The surface this nanobody covers is a mostly helical patch on an RNA polymerase sigma-70 region 4 domain-containing protein, where alanines, leucines and valines lie among glutamates and arginines. All structures and binding effects here come from computation rather than experiment.

Target sequence: MGGTNVDLTKDTRKYTQKYSLSSAAGVKALLRDRHRIGARRFKGDTAASDIIIDLHSAIESACLTERQAEAVALVYGLDVTQAEAARVMGVSQPAVAQFTDEAAERIAAVYQRWNYGEITVELEGNGATDEIV

Starting nanobody: QVQLQESGGGLVQPGGSLRLSCAASGFKLRGYWMSWVRQAPGEGREWVSSIKGKKNRQYYADSVKGRFTIARDNVKNTLYLLMDSLKSDDTAVYYCARLDFRTSPLLASWGQGTQVTVSS

Folding the sequences together gives this model.
Amino acid sequence: MGGTNVDLTKDTRKYTQKYSLSSAAGVKALLRDRHRIGARRFKGDTAASDIIIDLHSAIESACLTERQAEAVALVYGLDVTQAEAARVMGVSQPAVAQFTDEAAERIAAVYQRWNYGEITVELEGNGATDEIV
Amino acid sequence: QVQLQESGGGLVQPGGSLRLSCAASGFKLRGYWMSWVRQAPGEGREWVSSIKGKKNRQYYADSVKGRFTIARDNVKNTLYLLMDSLKSDDTAVYYCARLDFRTSPLLASWGQGTQVTVSS
Repeated sequence: MGGTNVDLTKDTRKYTQKYSLSSAAGVKALLRDRHRIGARRFKGDTAASDIIIDLHSAIESACLTERQAEAVALVYGLDVTQAEAARVMGVSQPAVAQFTDEAAERIAAVYQRWNYGEITVELEGNGATDEIV
Repeated sequence: QVQLQESGGGLVQPGGSLRLSCAASGFKLRGYWMSWVRQAPGEGREWVSSIKGKKNRQYYADSVKGRFTIARDNVKNTLYLLMDSLKSDDTAVYYCARLDFRTSPLLASWGQGTQVTVSS
């Protein structure tokens, strides 16, 4: 049970994010948020640590092609736009989109094989002083 | 063990120049995808530049193209970012990253960062 009390005198918000990892869309959402989830580890959130460890294992088990791994690392790892990733990879932008979609499908297939199910993470968003734009 | 150590940041006036360095240990830079990424206070990470392959192909974000130059010295095993015509929007912590998509595709090896501040 998360232990943070609501403090009505501060503009700090907590919210629950759910990820359905049996689908490519859920995997993409997890990949998008992984840095925020990873930051929870430095606050002692052991569930966040387990999620990040399992994500690394799922990616390894997905046996991504070199192009799929490149696209994922650029788009989700370094937050490069698909157009920029296309230039770096020497492919078209639609090909980058295809590589990321295929990668997410392969990762989701791993989570399906594991019967991993939906996960839930408590995240902090949009504080008065540190809104993420 | 892979280690990246950035240096060369500091306080600079608009229009000024800086050279950032990233000393690598535990691997040889030659051939790896190396990148600079920056993060301004309260913002997400923003890719700046990459250098790819043994032919040293160079890539830049549109926001820095023509002003920044990525380079590496394989003898000193050091990556550089030469920054010219600096603007206040360039204020950020700059990180050096090694992209390793085959063994940890979502986690590059990162340095600790070096602060660049462009005073207006």

Numbering runs sequentially along each chain, with no antibody scheme. Initially, the binder's Trp33, Leu99 and Phe101 cover the target from Ala69 to Leu78. Binder Lys52 hydrogen-bonds to the backbone of target Val88, while binder Tyr59 rests on target Arg87 and Val88.

## Candidate 1

Lys52 to Tyr and Tyr59 to Leu in CDR2, with Phe101 to Arg in CDR3, give far lower predicted affinity than the start. The model finds no reliable pose, so the new contacts are unknown. All three original residues touch the target, and any of the replacements could be responsible.

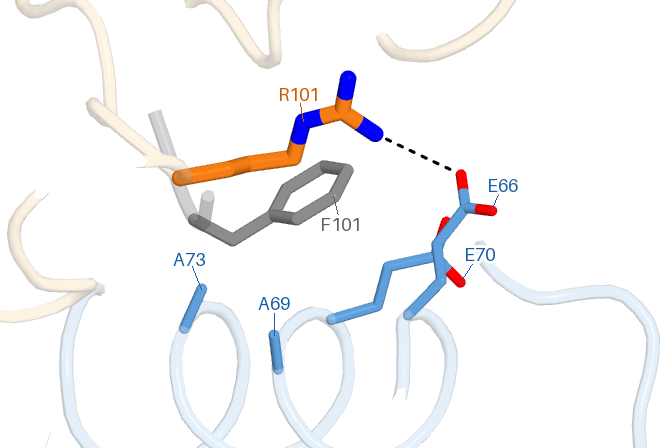
Phe101 to Arg near target Glu66, Ala69, Glu70 and Ala73, with the old side chain gray, the new one orange and target residues blue. Dashes in these pictures mark polar contacts in a single prediction; the text follows the consensus of the predictions, so the two can differ.

## Candidate 2

Trp33 to Glu in CDR1, Lys52 to Trp and Tyr59 to Glu come out far behind the start in the prediction. No dependable complex emerges. Binder Trp33 normally covers target Glu70, Leu74 and Val88, so an acid there plausibly sacrifices nonpolar contact and adds repulsion.

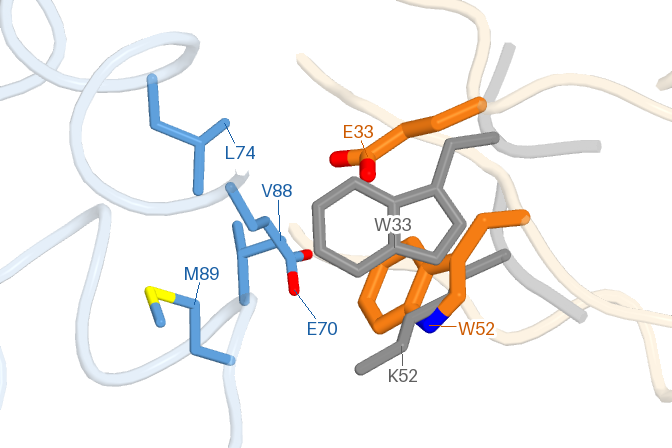
Trp33 to Glu and Lys52 to Trp, with target Glu70, Leu74, Val88 and Met89.

## Candidate 3

Phe101 to Pro, Pro105 to Gly and Leu106 to Asp, all in CDR3, leave predicted affinity about level, and the start remains the running best. Binder Pro101 keeps target Ala69 but gives up Glu70 and Ala73. Binder Asp106 only grazes target Arg34, losing the leucine's packing and backbone hydrogen bond. Those contacts seem dispensable, unless the glycine compensates.

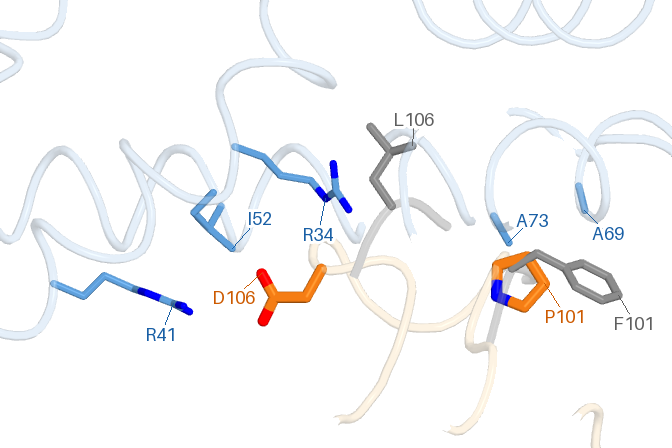
Leu106 to Asp and Phe101 to Pro near target Arg34, Ala69 and Ala73, with the old binder overlaid on the new pose.

## Candidate 4

Lys52 to Trp, Leu99 to Ile and Phe101 to Tyr are expected to hurt badly relative to the start. The binder cannot be placed with confidence. Replacing Lys52 is common to every such case so far, which casts suspicion on it without isolating it.

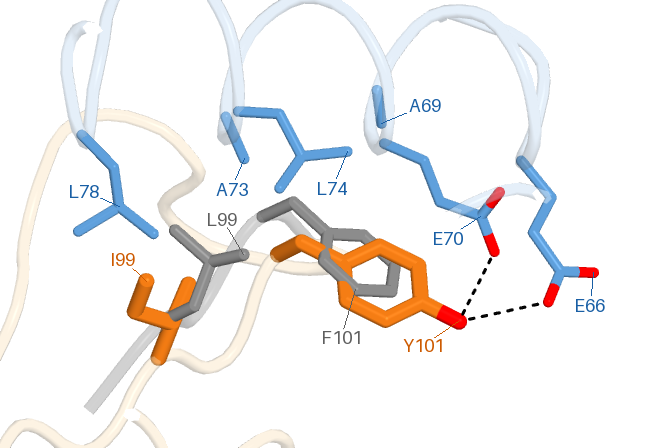
Phe101 to Tyr and Leu99 to Ile beside target Glu70, Ala73, Leu74 and Leu78.

## Candidate 5

Phe101 to Thr, Pro105 to Gly and Leu106 to Glu are predicted to strengthen binding, making this the running best. Binder Thr101 touches target Ala69 and Glu70 but no longer Ala73. Binder residue 106 moves from target Arg34 to His56, and framework Trp110 picks up target Ile132.

Candidate 3 has the same glycine, so the advantage over it lies with Thr101, Glu106 or both. Perhaps glutamate's extra length lets it reach the histidine.

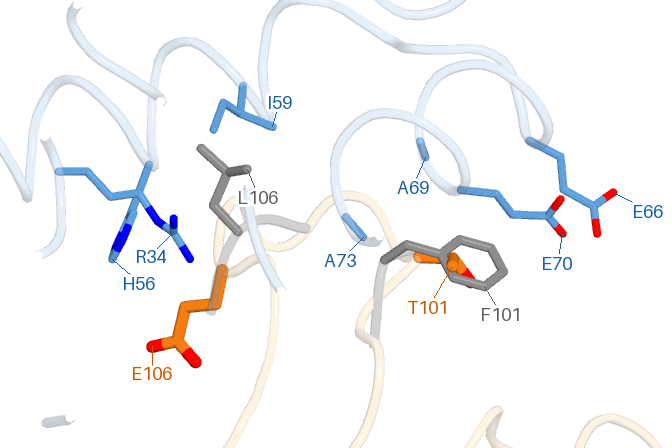
Leu106 to Glu and Phe101 to Thr, with target Arg34, His56, Ala69 and Glu70.

## Candidate 6

With Leu99 to Ile, Thr103 to Arg and Gly105 to Ala, the prediction hardly moves, and none is kept. Binder Arg103 hydrogen-bonds to the backbone of target Leu64. Binder Ala105 meets target Leu55 and His56, and its backbone bonds to target Arg34. Meanwhile, binder Ile99 loses target Ala73, so gains and losses may cancel.

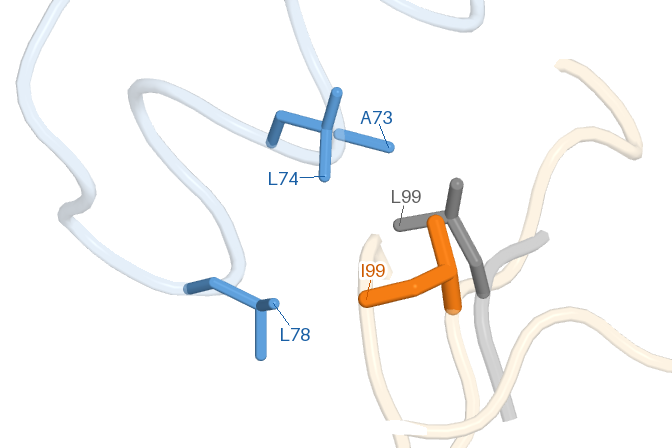
Leu99 to Ile against target Ala73, Leu74 and Leu78.

## Candidate 7

Gly31 to Asp, Trp33 to Ile and Thr101 to Ile come out ahead of candidate 5 in the prediction, and all carry forward. Binder Ile33 retains target Glu70 and Val88 but drops Leu74, and binder Ile101 retains only target Glu70. Asp31 in CDR1 has no stable partner, and binder Tyr60 loses its backbone hydrogen bond to target Arg87. Binder Lys52 does gain packing against target Val88, possibly because its neighbour is smaller, but the contacts don't fully explain the gain.

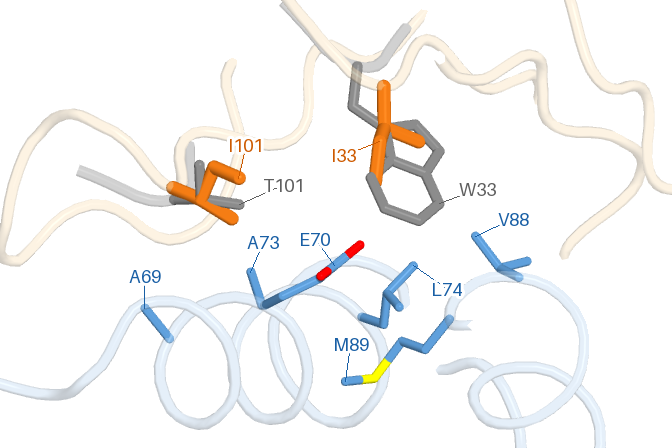
Trp33 to Ile and Thr101 to Ile near target Ala69, Glu70, Leu74 and Val88.

## Candidate 8

Ser50 to Asp, Tyr59 to Ile and Ser104 to Asn make the nanobody much less likely to bind than candidate 7, by the model. There is no trustworthy pose to inspect. Binder Ser50 and Tyr59 both sit by target Val88, where adding a charge or removing a ring could be costly.

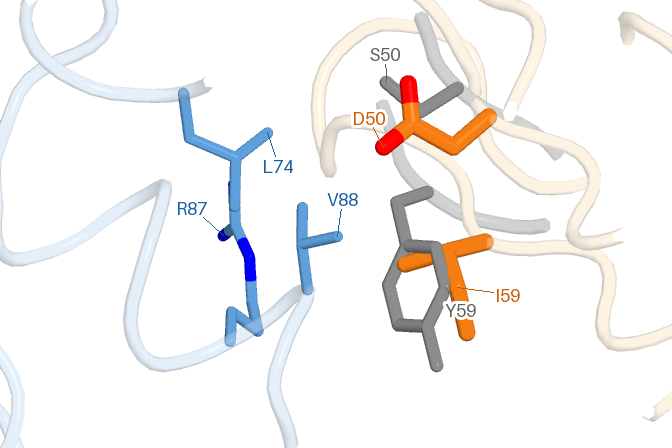
Tyr59 to Ile and Ser50 to Asp, with target Leu74, Arg87 and Val88.

## Candidate 9

Lys52 to Gly, Ile101 to Thr and Ser104 to Pro are predicted to weaken binding, so candidate 7 stays. In that design, binder Lys52 lies near the like charge of target Arg67, but forms a salt bridge with target Glu70 and both hydrogen-bonds to and leans on target Val88. Glycine does none of this, which is the likeliest cause. Binder Ile33 also loses target Glu70, while binder Thr101 keeps it and Pro104 merely brushes the surface.

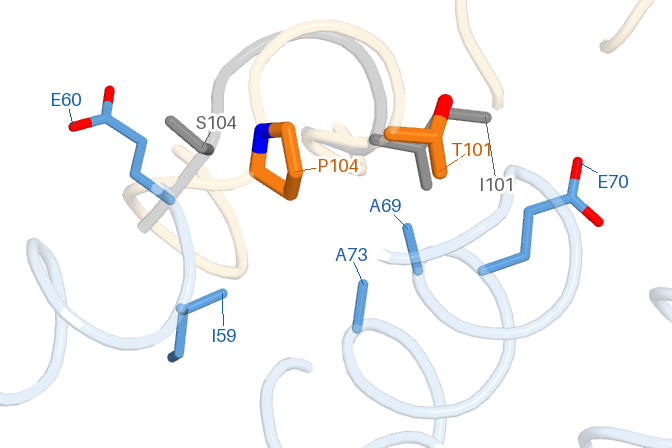
Ile101 to Thr and Ser104 to Pro beside target Ile59, Glu60, Ala69 and Glu70.

## Candidate 10

After Thr103 to Ser, Ser104 to Pro and Ala108 to Val, predicted affinity is higher, and this becomes the running best. Three CDR3 positions that had little or no contact now engage the target: Ser103 hydrogen-bonds to its Glu60, Pro104 sits against its Ile59 and Ala69, and Val108 covers its Gly77 and Leu78. Binder Tyr60 also regains its backbone bond to target Arg87. Compact side chains appear to suit this stretch, though the credit cannot be divided.

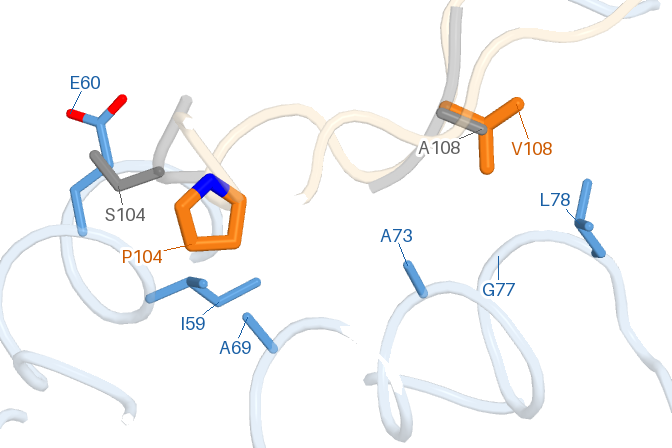
Ser104 to Pro and Ala108 to Val, with target Ile59, Ala69, Gly77 and Leu78.

## Candidate 11

Ile33 to Asn, Ser50 to Arg and Val108 to Met fall far behind candidate 10 in the prediction. The model settles on no convincing arrangement. A polar group at binder position 33, or crowding from the longer arginine and methionine, might be to blame.

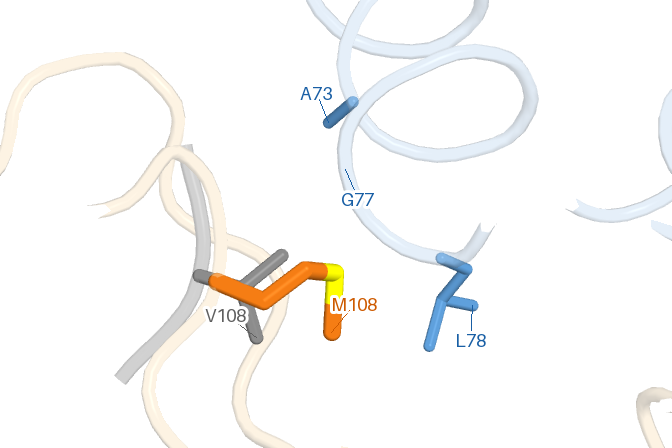
Val108 to Met near target Ala73, Gly77 and Leu78.

## Candidate 12

Tyr59 to Trp, Ile101 to Lys and Leu107 to Ile sharply lower predicted affinity against candidate 10. Binder Trp59 adds a hydrogen bond to the backbone of target Arg87, and binder Lys101 trades target Glu70 for a salt bridge with Glu66. However, binder Ile107 loses target Tyr76 and Gly77, perhaps because it branches differently, and binder Lys52 loses its bond to target Val88. The new polar contacts apparently cannot make up for that.

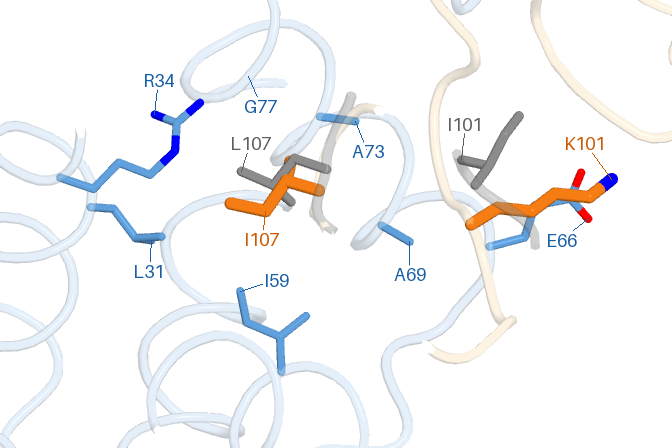
Leu107 to Ile and Ile101 to Lys among target Arg34, Ile59, Glu66, Ala73 and Gly77.

## Candidate 13

Ile33 to His, Tyr59 to Trp and Ala97 to Tyr are expected to hurt greatly, leaving candidate 10 in place. Tyr97 in CDR3 gains target Leu78 and binder Trp110 gains target His35, but binder His33 only skims the surface and Leu107 slips off target Ala73. Binder Trp59 still covers target Arg87 and Val88, yet binder Lys52 again loses its hydrogen bond. Both Trp59 candidates share that loss, suggesting that the larger ring disturbs CDR2.

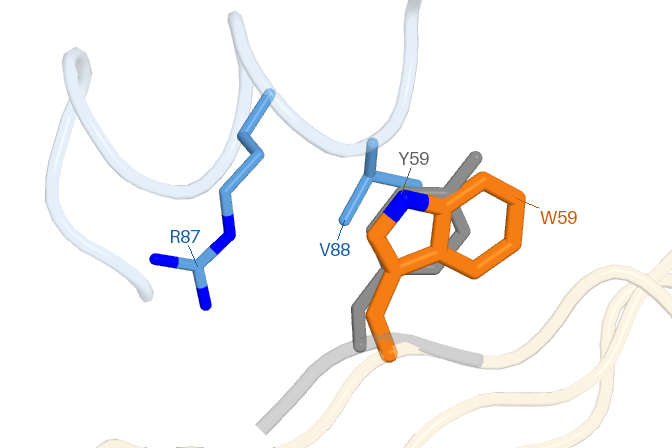
Tyr59 to Trp against target Arg87 and Val88.

## Candidate 14

Asn56 to Asp, Ile101 to Thr and Arg102 to Lys are expected to help, and this displaces candidate 10 as the running best. Binder positions 56 and 102 have no lasting target contact before or after. Binder Thr101 adds target Ala69, and binder Ile33 regains target Val88. Binder Lys52 exchanges its salt bridge with target Glu70 for a hydrogen bond to the backbone of target Met89.

Thr101 and Pro104 now coexist in a favored design, which strengthens the case that losing Lys52 is what hurts candidate 9.

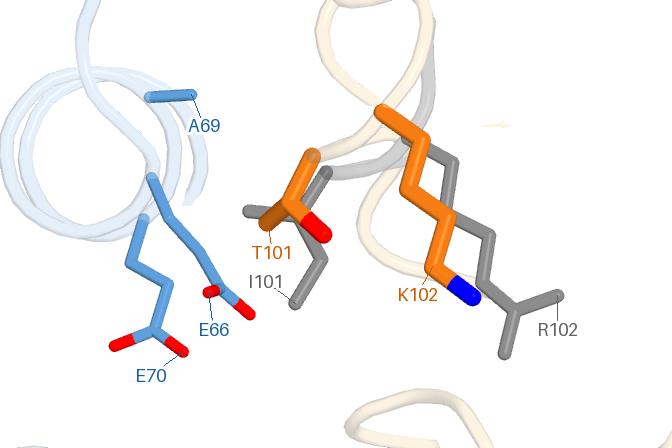
Ile101 to Thr and Arg102 to Lys, with target Glu66, Ala69 and Glu70.

## Candidate 15

Tyr59 to Ile, Thr101 to Tyr and Val108 to Arg are predicted to weaken binding greatly relative to candidate 14, and are dropped. The binder shifts: its Arg108 leaves target Gly77 and Leu78, and its Lys52 lets go of target Val88 and Met89. Binder Ile59 keeps the tyrosine's partners and Tyr101 adds target Ala73. New salt bridges, from binder Lys52 to target Glu70 and binder Glu106 to target Arg41, seem a poor exchange for what is lost.

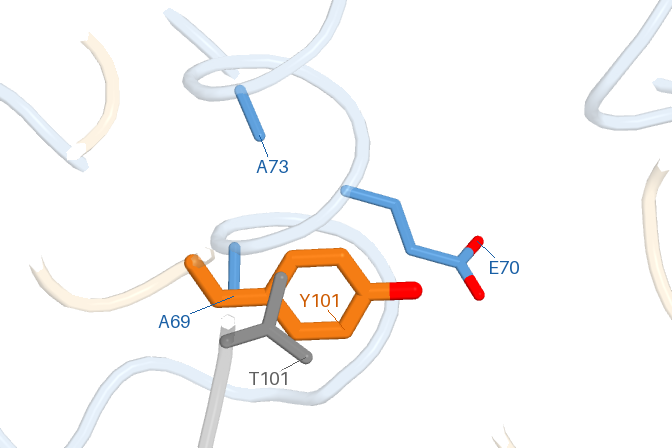
Thr101 to Tyr near target Ala69, Glu70 and Ala73, with the old binder overlaid on the new pose.

## What this target wants

Candidate 14 is the overall best, far ahead of the start in the prediction and with a confidently modelled interface. It accumulates the replacements of candidates 5, 7, 10 and 14.

Final sequence: QVQLQESGGGLVQPGGSLRLSCAASGFKLRDYIMSWVRQAPGEGREWVSSIKGKKDRQYYADSVKGRFTIARDNVKNTLYLLMDSLKSDDTAVYYCARLDTKSPGELVSWGQGTQVTVSS

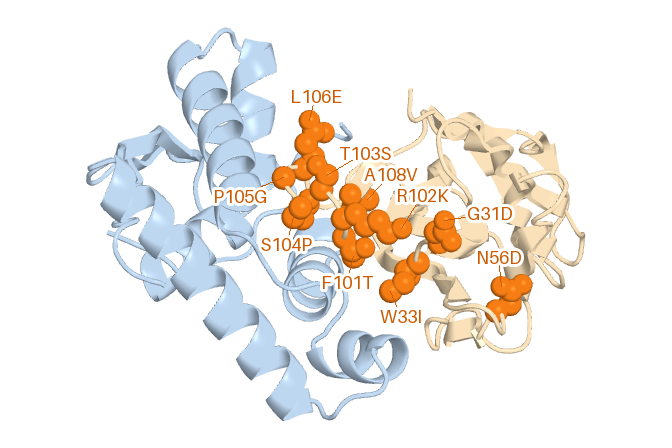
The final complex, with the target pale blue, the binder pale orange and side chains that differ from the start as orange spheres.

Replacements always come in groups here, so single-position preferences are inferences. Around target Val88, the predictions favor a binder with Lys52 to hydrogen-bond to the backbone, Tyr59 to cover target Arg87 and Val88, and a nonpolar Ile33. Every candidate that replaces Lys52 or Tyr59 falls behind. The framework contributes too, with Trp47 on target Val80 and Glu84, Trp110 on target Leu78, and Arg45 paired with target Asp79.

In CDR3, the predictions favor aliphatic Leu99, Pro104, Leu107 and Val108 over target Ile59 and the stretch from Ala69 to Leu78, with a modest side chain such as Thr at binder position 101. Small Ser103 and Gly105 hydrogen-bond to target Glu60, and binder Glu106 rests on target His56.

The predictions disfavor combinations that put Arg, Lys or Tyr at binder position 101, a polar residue at 33, a charge at 50 or a long side chain at 108. Extra salt bridges do not rescue the modelled designs that lose their nonpolar fit and the hold of Lys52 on the target backbone.